# Design review: a minibinder against MopA

The target is the bacterial molybdenum-pterin-binding protein MopA.

Target sequence: MRAKEGTVVPIKPKPGAKASGLARLSPRLRIVFGNAARLGPGKIDLLEAIGRTGSISAAGRELGMSYRRAWVLVDAVNKMFTRPLVTATTGGVQGGGAQLTDFGRAVVAAYRRVEARTLDAIREELAPFGPAIAGE

Starting binder: WSEAQDHALFDRLYFLYKEVKAATDPEERRALLERLKAVYDERAPLIEDPERARESREDYEEFLAEIAAEAA

All structures and binding outcomes here are computed predictions, and none has been measured.

## 1. Asp11Pro/Arg12Lys

The starting binder is the first template, the design that a variant is made from and compared with. On its helix 1, Asp11 hydrogen-bonds to target Ser55 and the backbone of Ile56 and Ser57, while Arg12 lies against target Gly95 and Gly96. Predicted target engagement is greatly reduced, and the template stays. The variant has no reliable bound position. Proline probably both removes the hydrogen bonds and distorts the helix, though the lysine's share is unknown.

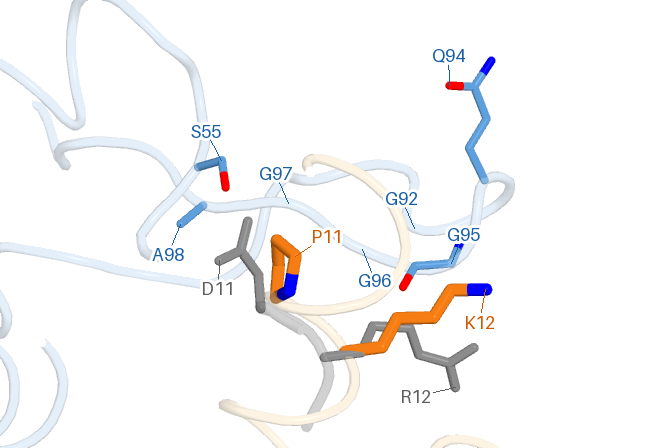
Asp11Pro/Arg12Lys overlaid on the template's pose, with old side chains gray, new ones orange and target residues, including Ser55, Gly95 and Gly96, blue. In every panel, a dashed line is a polar contact in that particular model; only those that persist from model to model count as bonds in the text.

## 2. His7Ala/Tyr40Phe

Binder His7, on helix 1, hydrogen-bonds to target Ser57 and touches Ala58; binder Tyr40, on helix 2, has no consistent target contact. I'd call the pair a predicted loss for binding, and it is dropped. No dependable complex emerges. Losing the histidine's contacts is a plausible cause, but an effect of Tyr40Phe on the fold cannot be excluded.

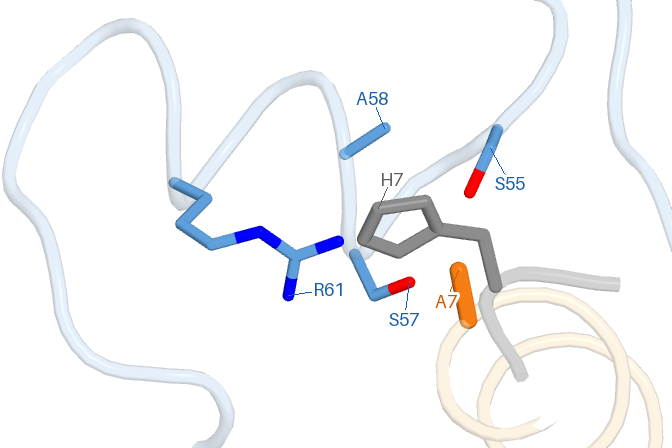
His7Ala beside target Ser55, Ser57, Ala58 and Arg61.

## 3. Asp11Ile

This mutation changes only binder Asp11, the hydrogen-bond partner of target Ser55, Ile56 and Ser57. Versus the template, the variant is predicted to be a far weaker binder and is set aside. Its placement on the target is uncertain. The aspartate sits at the start of a target helix, where exposed backbone NH groups favor a carboxylate, and isoleucine would presumably leave them unpaired.

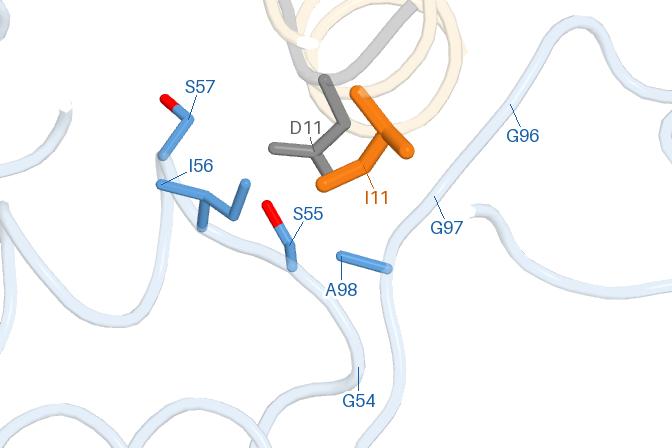
Asp11Ile overlaid on the template's pose, with target Ser55, Ile56, Ser57 and Gly97.

## 4. Ala8Val

Binder Ala8, on helix 1, rests against Gly96 in a target loop. With Ala8Val, the binder is expected to bind less strongly, so alanine stays. The prediction settles on no clear binding mode. Valine may crowd the loop, and its branched side chain also suits a helix less well.

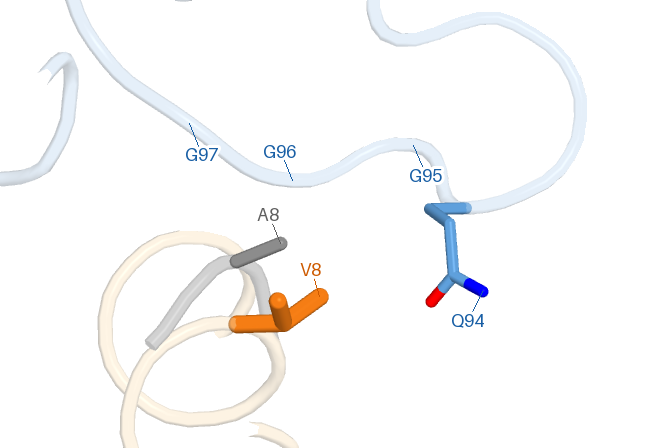
Ala8Val next to the target loop from Gln94 to Gly97.

## 5. Asp11Pro

Proline replaces binder Asp11 opposite target Ser55 to Ser57, this time with binder Arg12 intact. The mutation is predicted to be highly detrimental to binding and is not kept. The binder cannot be placed reliably. Proline alone is thus enough for a large loss, and since isoleucine also fares badly, the missing carboxylate probably matters apart from any helix distortion.

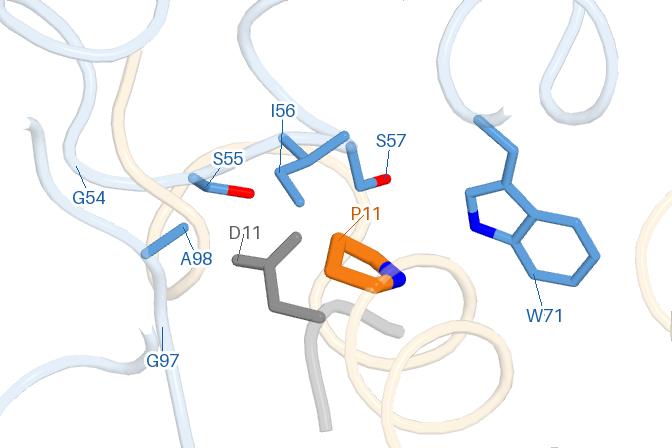
Asp11Pro overlaid on the template's pose, near target Ser55, Ile56, Ser57 and Trp71.

## 6. Tyr14Leu

Binder Tyr14, on helix 1, nestles against target Ile56, Trp71 and Val74 and hydrogen-bonds to the backbone of Asp75. Modelled engagement falls sharply with leucine, and the template is unchanged. No trustworthy complex is available to inspect. Hydrophobicity alone seems insufficient here, as leucine lacks the ring's reach, its flat face and its hydroxyl.

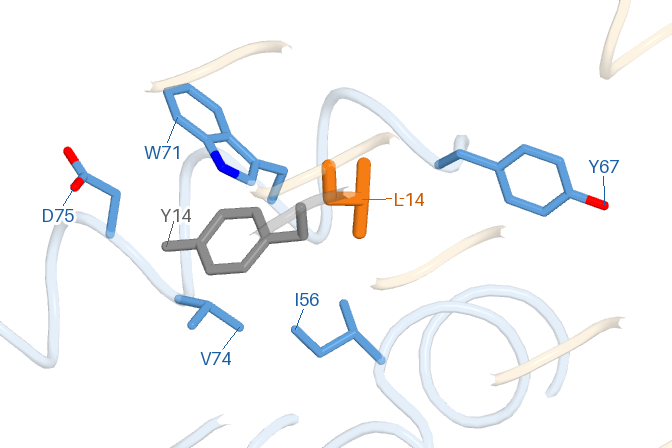
Tyr14Leu among target Ile56, Tyr67, Trp71, Val74 and Asp75.

## 7. Phe10Trp/Asp11Ser

Binder Phe10 touches target Ser57, Tyr67 and Trp71, next to the hydrogen bonds made by binder Asp11. I'd call this pair a heavy predicted loss, and neither mutation is kept. The bound arrangement is unresolved. Serine is probably too short, and lacks the charge, to stand in for aspartate, but the bulkier tryptophan may contribute too.

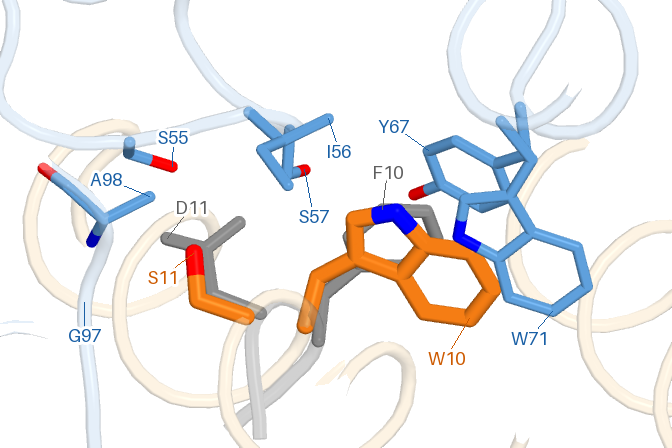
Phe10Trp/Asp11Ser overlaid on the template's pose, with target Ser55, Ser57, Tyr67 and Trp71.

## 8. Gln5Glu/Tyr17Gln

On binder helix 1, Gln5 has no lasting target contact, while Tyr17 leans on target Trp71. Versus the template, this variant is predicted to be the stronger binder, and it becomes the new template.

Binder Glu5 grazes target Gln94, and binder Gln17 still meets target Trp71, now joined by binder Leu13. Binder Ala8 loses its contact with target Gly96. The slimmer glutamine may let the helix settle around the tryptophan, but neither mutation can be credited alone.

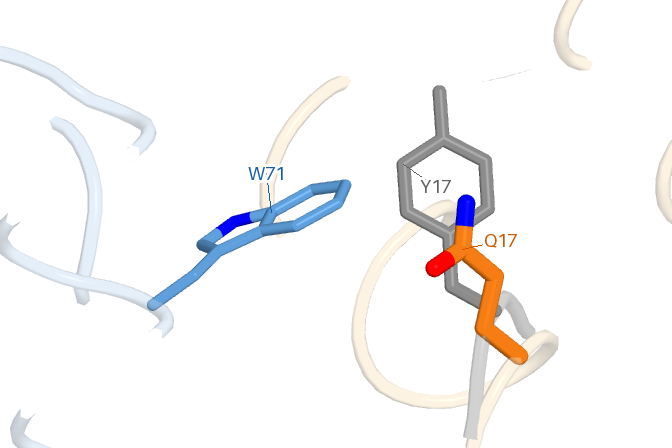
Tyr17Gln beside target Trp71.

## 9. Ala4Glu

Binder Ala4 lies early in helix 1 without a regular partner on the target. With Ala4Glu, the binder is expected to bind about as strongly, and the template stays. The glutamate finds no partner either, which probably explains the indifference. Binder Tyr14 loses its hydrogen bond to the backbone of target Asp75, at no evident cost.

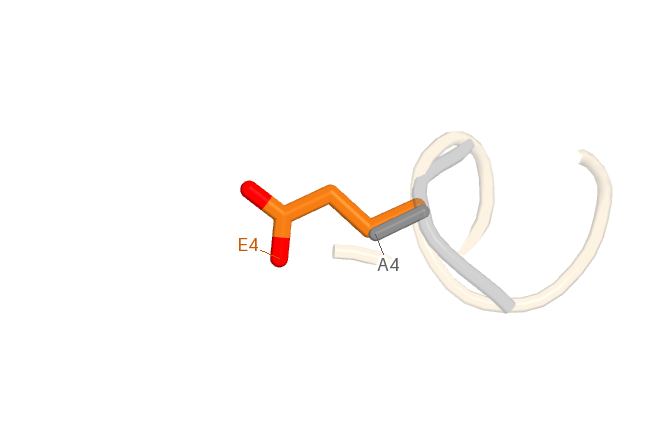
Ala4Glu, with no target residue near enough to draw.

## 10. Asp59Leu

Binder Asp59, on helix 3, forms a salt bridge with target Arg68. Asp59Leu is predicted to be highly beneficial for binding and is carried into the template.

Leu59 packs against target Arg68 and Trp71. Target Tyr67 gains contacts with binder His7, including a hydrogen bond, and with binder Glu55. Meanwhile binder Phe10 leaves target Ser57, binder Asp11 stops packing against target Ile56, and binder Arg12 loses a hydrogen bond to the backbone of target Gln94. Covering the tryptophan and the arginine's nonpolar stem is probably worth more than a salt bridge that competes with water.

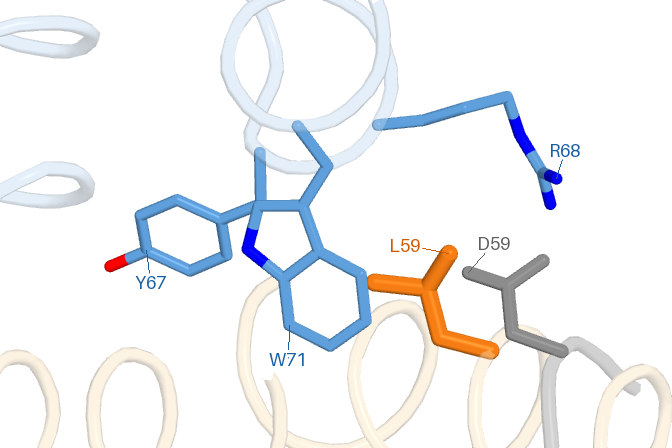
Asp59Leu with target Tyr67, Arg68 and Trp71.

## 11. Ser56Leu

Binder Ser56 sits one turn from Leu59 on helix 3 and makes no persistent target contact. Predicted engagement improves with leucine, and this variant becomes the template. Leu56 also stays clear of the target, but binder Arg52 gains a hydrogen bond to target Tyr67. The benefit is probably indirect, with leucine steadying helix 3 or its packing within the binder.

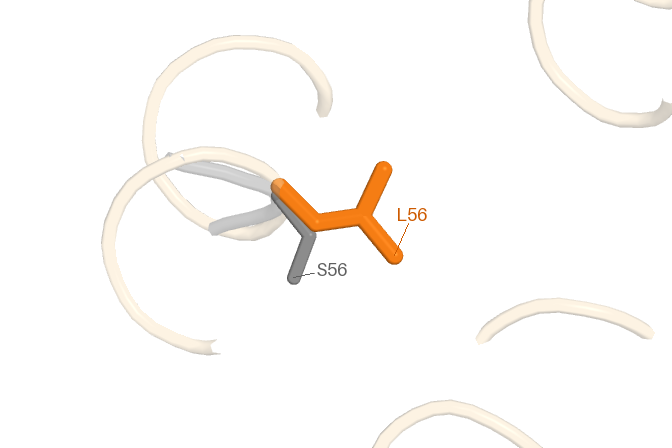
Ser56Leu, with no target residue within drawing range.

## 12. Phe15Gly

Binder Phe15, on helix 1, covers a patch formed by target Ile56, Thr87, Ala88 and Ala98. I'd call Phe15Gly a large predicted loss, so phenylalanine stays.

Gly15 only brushes target Ala88 and Thr90. Hydrogen bonds appear from binder Arg12 and Glu19 to target Thr90, and binder His7 replaces the Asp11 bond to the side chain of target Ser57. Binder Arg43 lets go of target Gln94. The new polar contacts apparently cannot make up for an uncovered patch, and glycine may also loosen the helix.

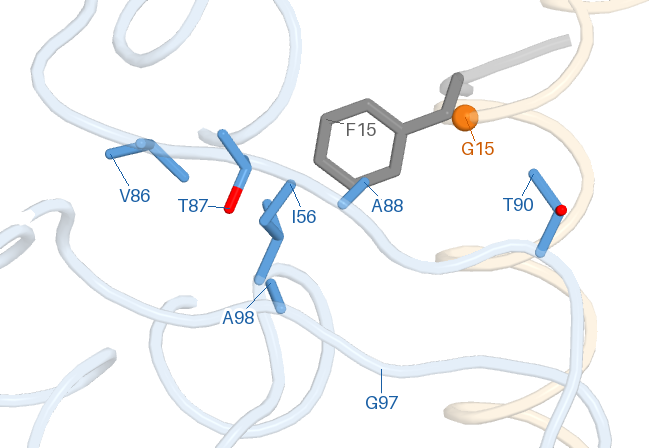
Phe15Gly facing target Ile56, Thr87, Ala88, Thr90 and Ala98.

## 13. Glu5Asp/Asp11Leu

Binder Glu5 lightly touches target Gln94, while binder Asp11 hydrogen-bonds to target Ser55, Ser57 and the backbone of Ile56 and Ser57. Versus the template, the variant is predicted to be much weaker and is discarded. It has no well-defined position on the target. Given the earlier single mutations at Asp11, leucine is the likelier cause, suggesting that the improved helix 3 cannot replace this anchor.

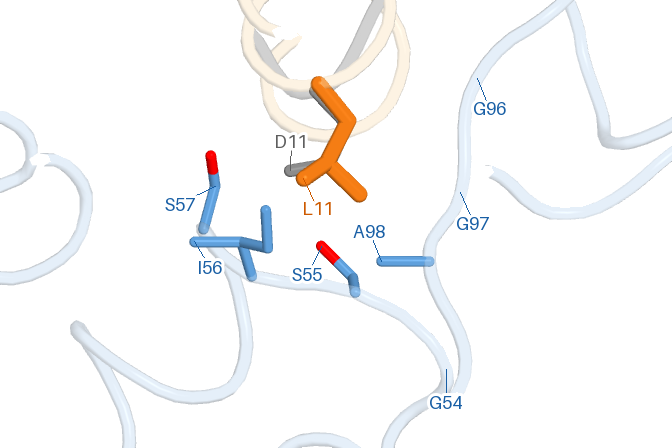
Asp11Leu overlaid on the template's pose, with target Ser55, Ile56, Ser57 and Gly97.

## 14. Phe15Asn

A small polar side chain replaces binder Phe15 over target Ile56, Thr87, Ala88 and Ala98. With Phe15Asn, the binder is expected to bind less strongly, and the template stands.

Asn15 retains target Ala88 and hydrogen-bonds to the backbone of Gly97. Binder Asp11 picks up target Gly96, while binder Tyr14 loses its bond to the backbone of target Asp75. The remaining contacts may explain why asparagine costs less than glycine, though it cannot match the ring's coverage.

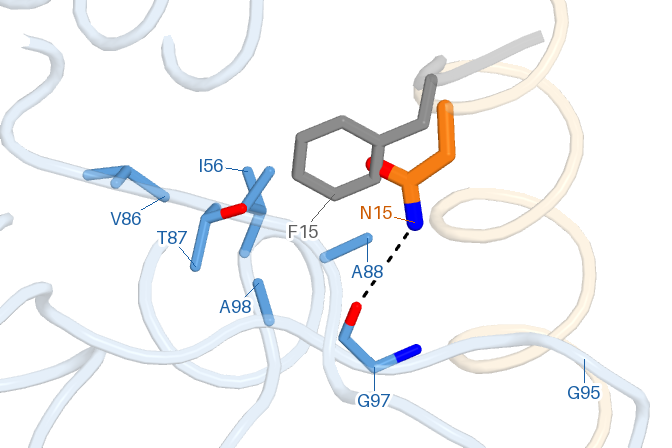
Phe15Asn near target Ile56, Thr87, Ala88, Gly97 and Ala98.

## 15. Val20Ile/Glu70Asn

Neither binder Val20, on helix 1, nor Glu70, on helix 3, is in steady contact with the target. The pair is predicted to be detrimental to binding and is left out.

Neither new residue engages the target. Binder His7 shifts from target Tyr67 to hydrogen bonds with Ser57 and the Ala58 backbone, binder Asp11 loses its bond to the side chain of target Ser57, and binder Phe10 gains target Ile56. The contacts do not explain how either mutation would cause this.

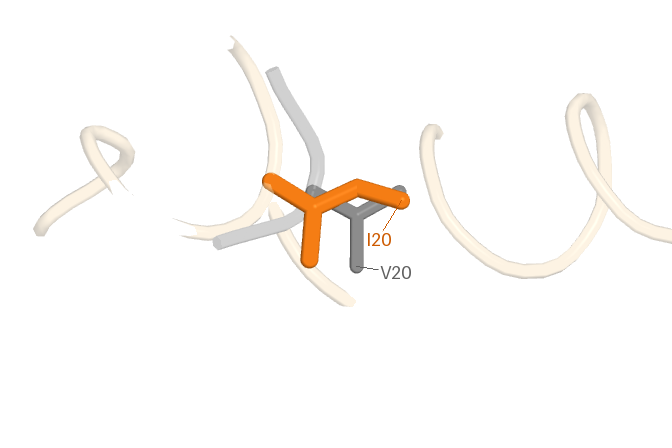
Val20Ile, with no target residue close enough to show.

## 16. Phe15Met

Methionine offers a flexible nonpolar chain where binder Phe15 meets target Ile56, Thr87, Ala88 and Ala98. Computed engagement is reduced, and phenylalanine is retained. Met15 keeps these contacts except for target Ile56, and binder Arg43 loses its bond to target Gln94. Glycine, asparagine and methionine all miss target Ile56, so the ring's advantage may lie in spanning the whole patch.

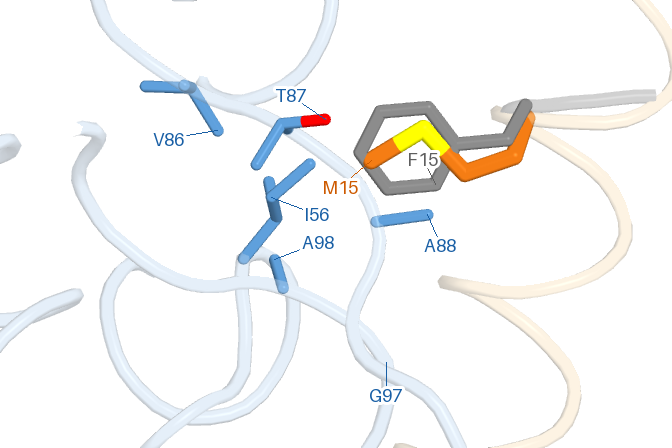
Phe15Met with target Ile56, Thr87, Ala88 and Ala98.

## 17. Arg43Val

Binder Arg43 reaches from helix 2 to hydrogen-bond with the backbone of target Gln94. I'd call Arg43Val a predicted loss for binding, and arginine stays.

Valine makes no stable target contact. Binder His7 again trades target Tyr67 for hydrogen bonds to Ser57 and Ala58, binder Asp11 loses the side chain of target Ser57, and binder Glu55 gains target Ser66. The long arginine probably helps tether the target loop, which valine cannot do.

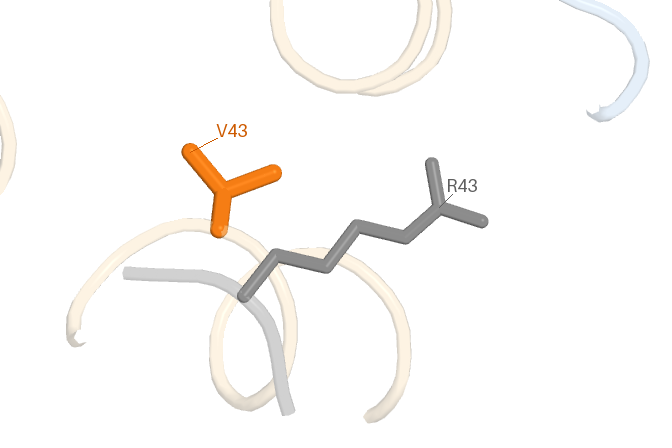
Arg43Val, with the template overlaid on the variant's pose and no target residue near enough to draw.

## 18. Trp1Met

Binder Trp1, in the N-terminal loop, only skims target Gln94. Versus the template, the variant is predicted to be about as good a binder, and it is not adopted. Met1 makes the same glancing contact, so the ring probably adds little. Binder Lys18 comes near the like-charged target Lys79 and binder Phe10 loses target Trp71, without a clear net effect.

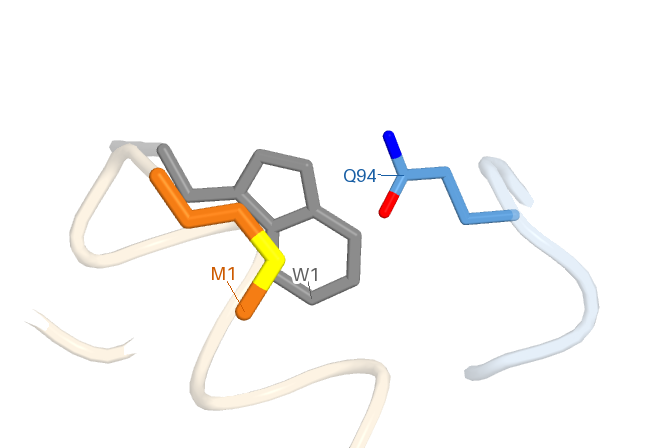
Trp1Met beside target Gln94.

## The final design and what MopA wants

The best design is variant 11, which carries Gln5Glu/Tyr17Gln/Ser56Leu/Asp59Leu. It is predicted to bind far better than the starting binder, with a confidently modelled interface.

Final binder: WSEAEDHALFDRLYFLQKEVKAATDPEERRALLERLKAVYDERAPLIEDPERARELRELYEEFLAEIAAEAA

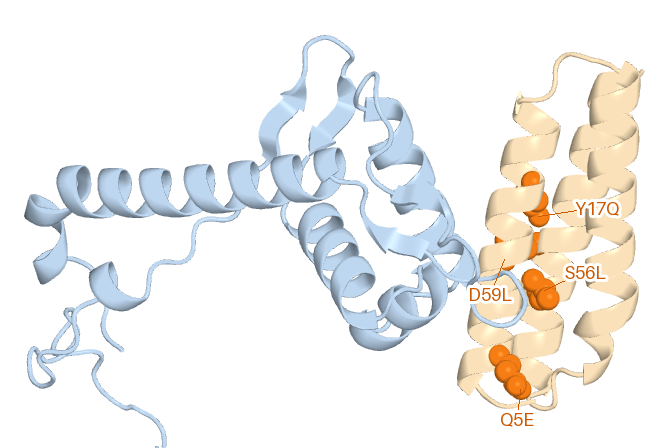
The whole final complex, with the target pale blue, the binder pale orange and side chains that differ from the start as orange spheres.

The predictions favor a polar anchor flanked by aromatic rings on binder helix 1. Position 11 needs aspartate to pair with target Ser55 to Ser57, as every variant replacing it fares far worse. Position 14 favors tyrosine against target Ile56, Trp71, Val74 and Asp75, and position 15 favors phenylalanine spanning target Ile56, Thr87, Ala88 and Ala98. Binder His7 and Phe10 flank target Tyr67, though neither is tested alone, and glutamine suffices at binder position 17.

On helix 3, the predictions favor leucine at 59, against target Arg68 and Trp71, and leucine at 56, probably as internal support. On helix 2, they favor arginine at 43 to reach the backbone of target Gln94. The modelled salt bridges from binder Lys18 to target Asp75 and from binder Glu62 to target Arg68 remain untested.

The predictions argue against removing the carboxylate at binder position 11, giving up the rings at 14 and 15, placing valine at 8 or 43, or restoring aspartate at 59 for the sake of its salt bridge. Binder positions 1 and 4 tolerate the mutations tried, but other positions away from the target can shift predicted binding in either direction.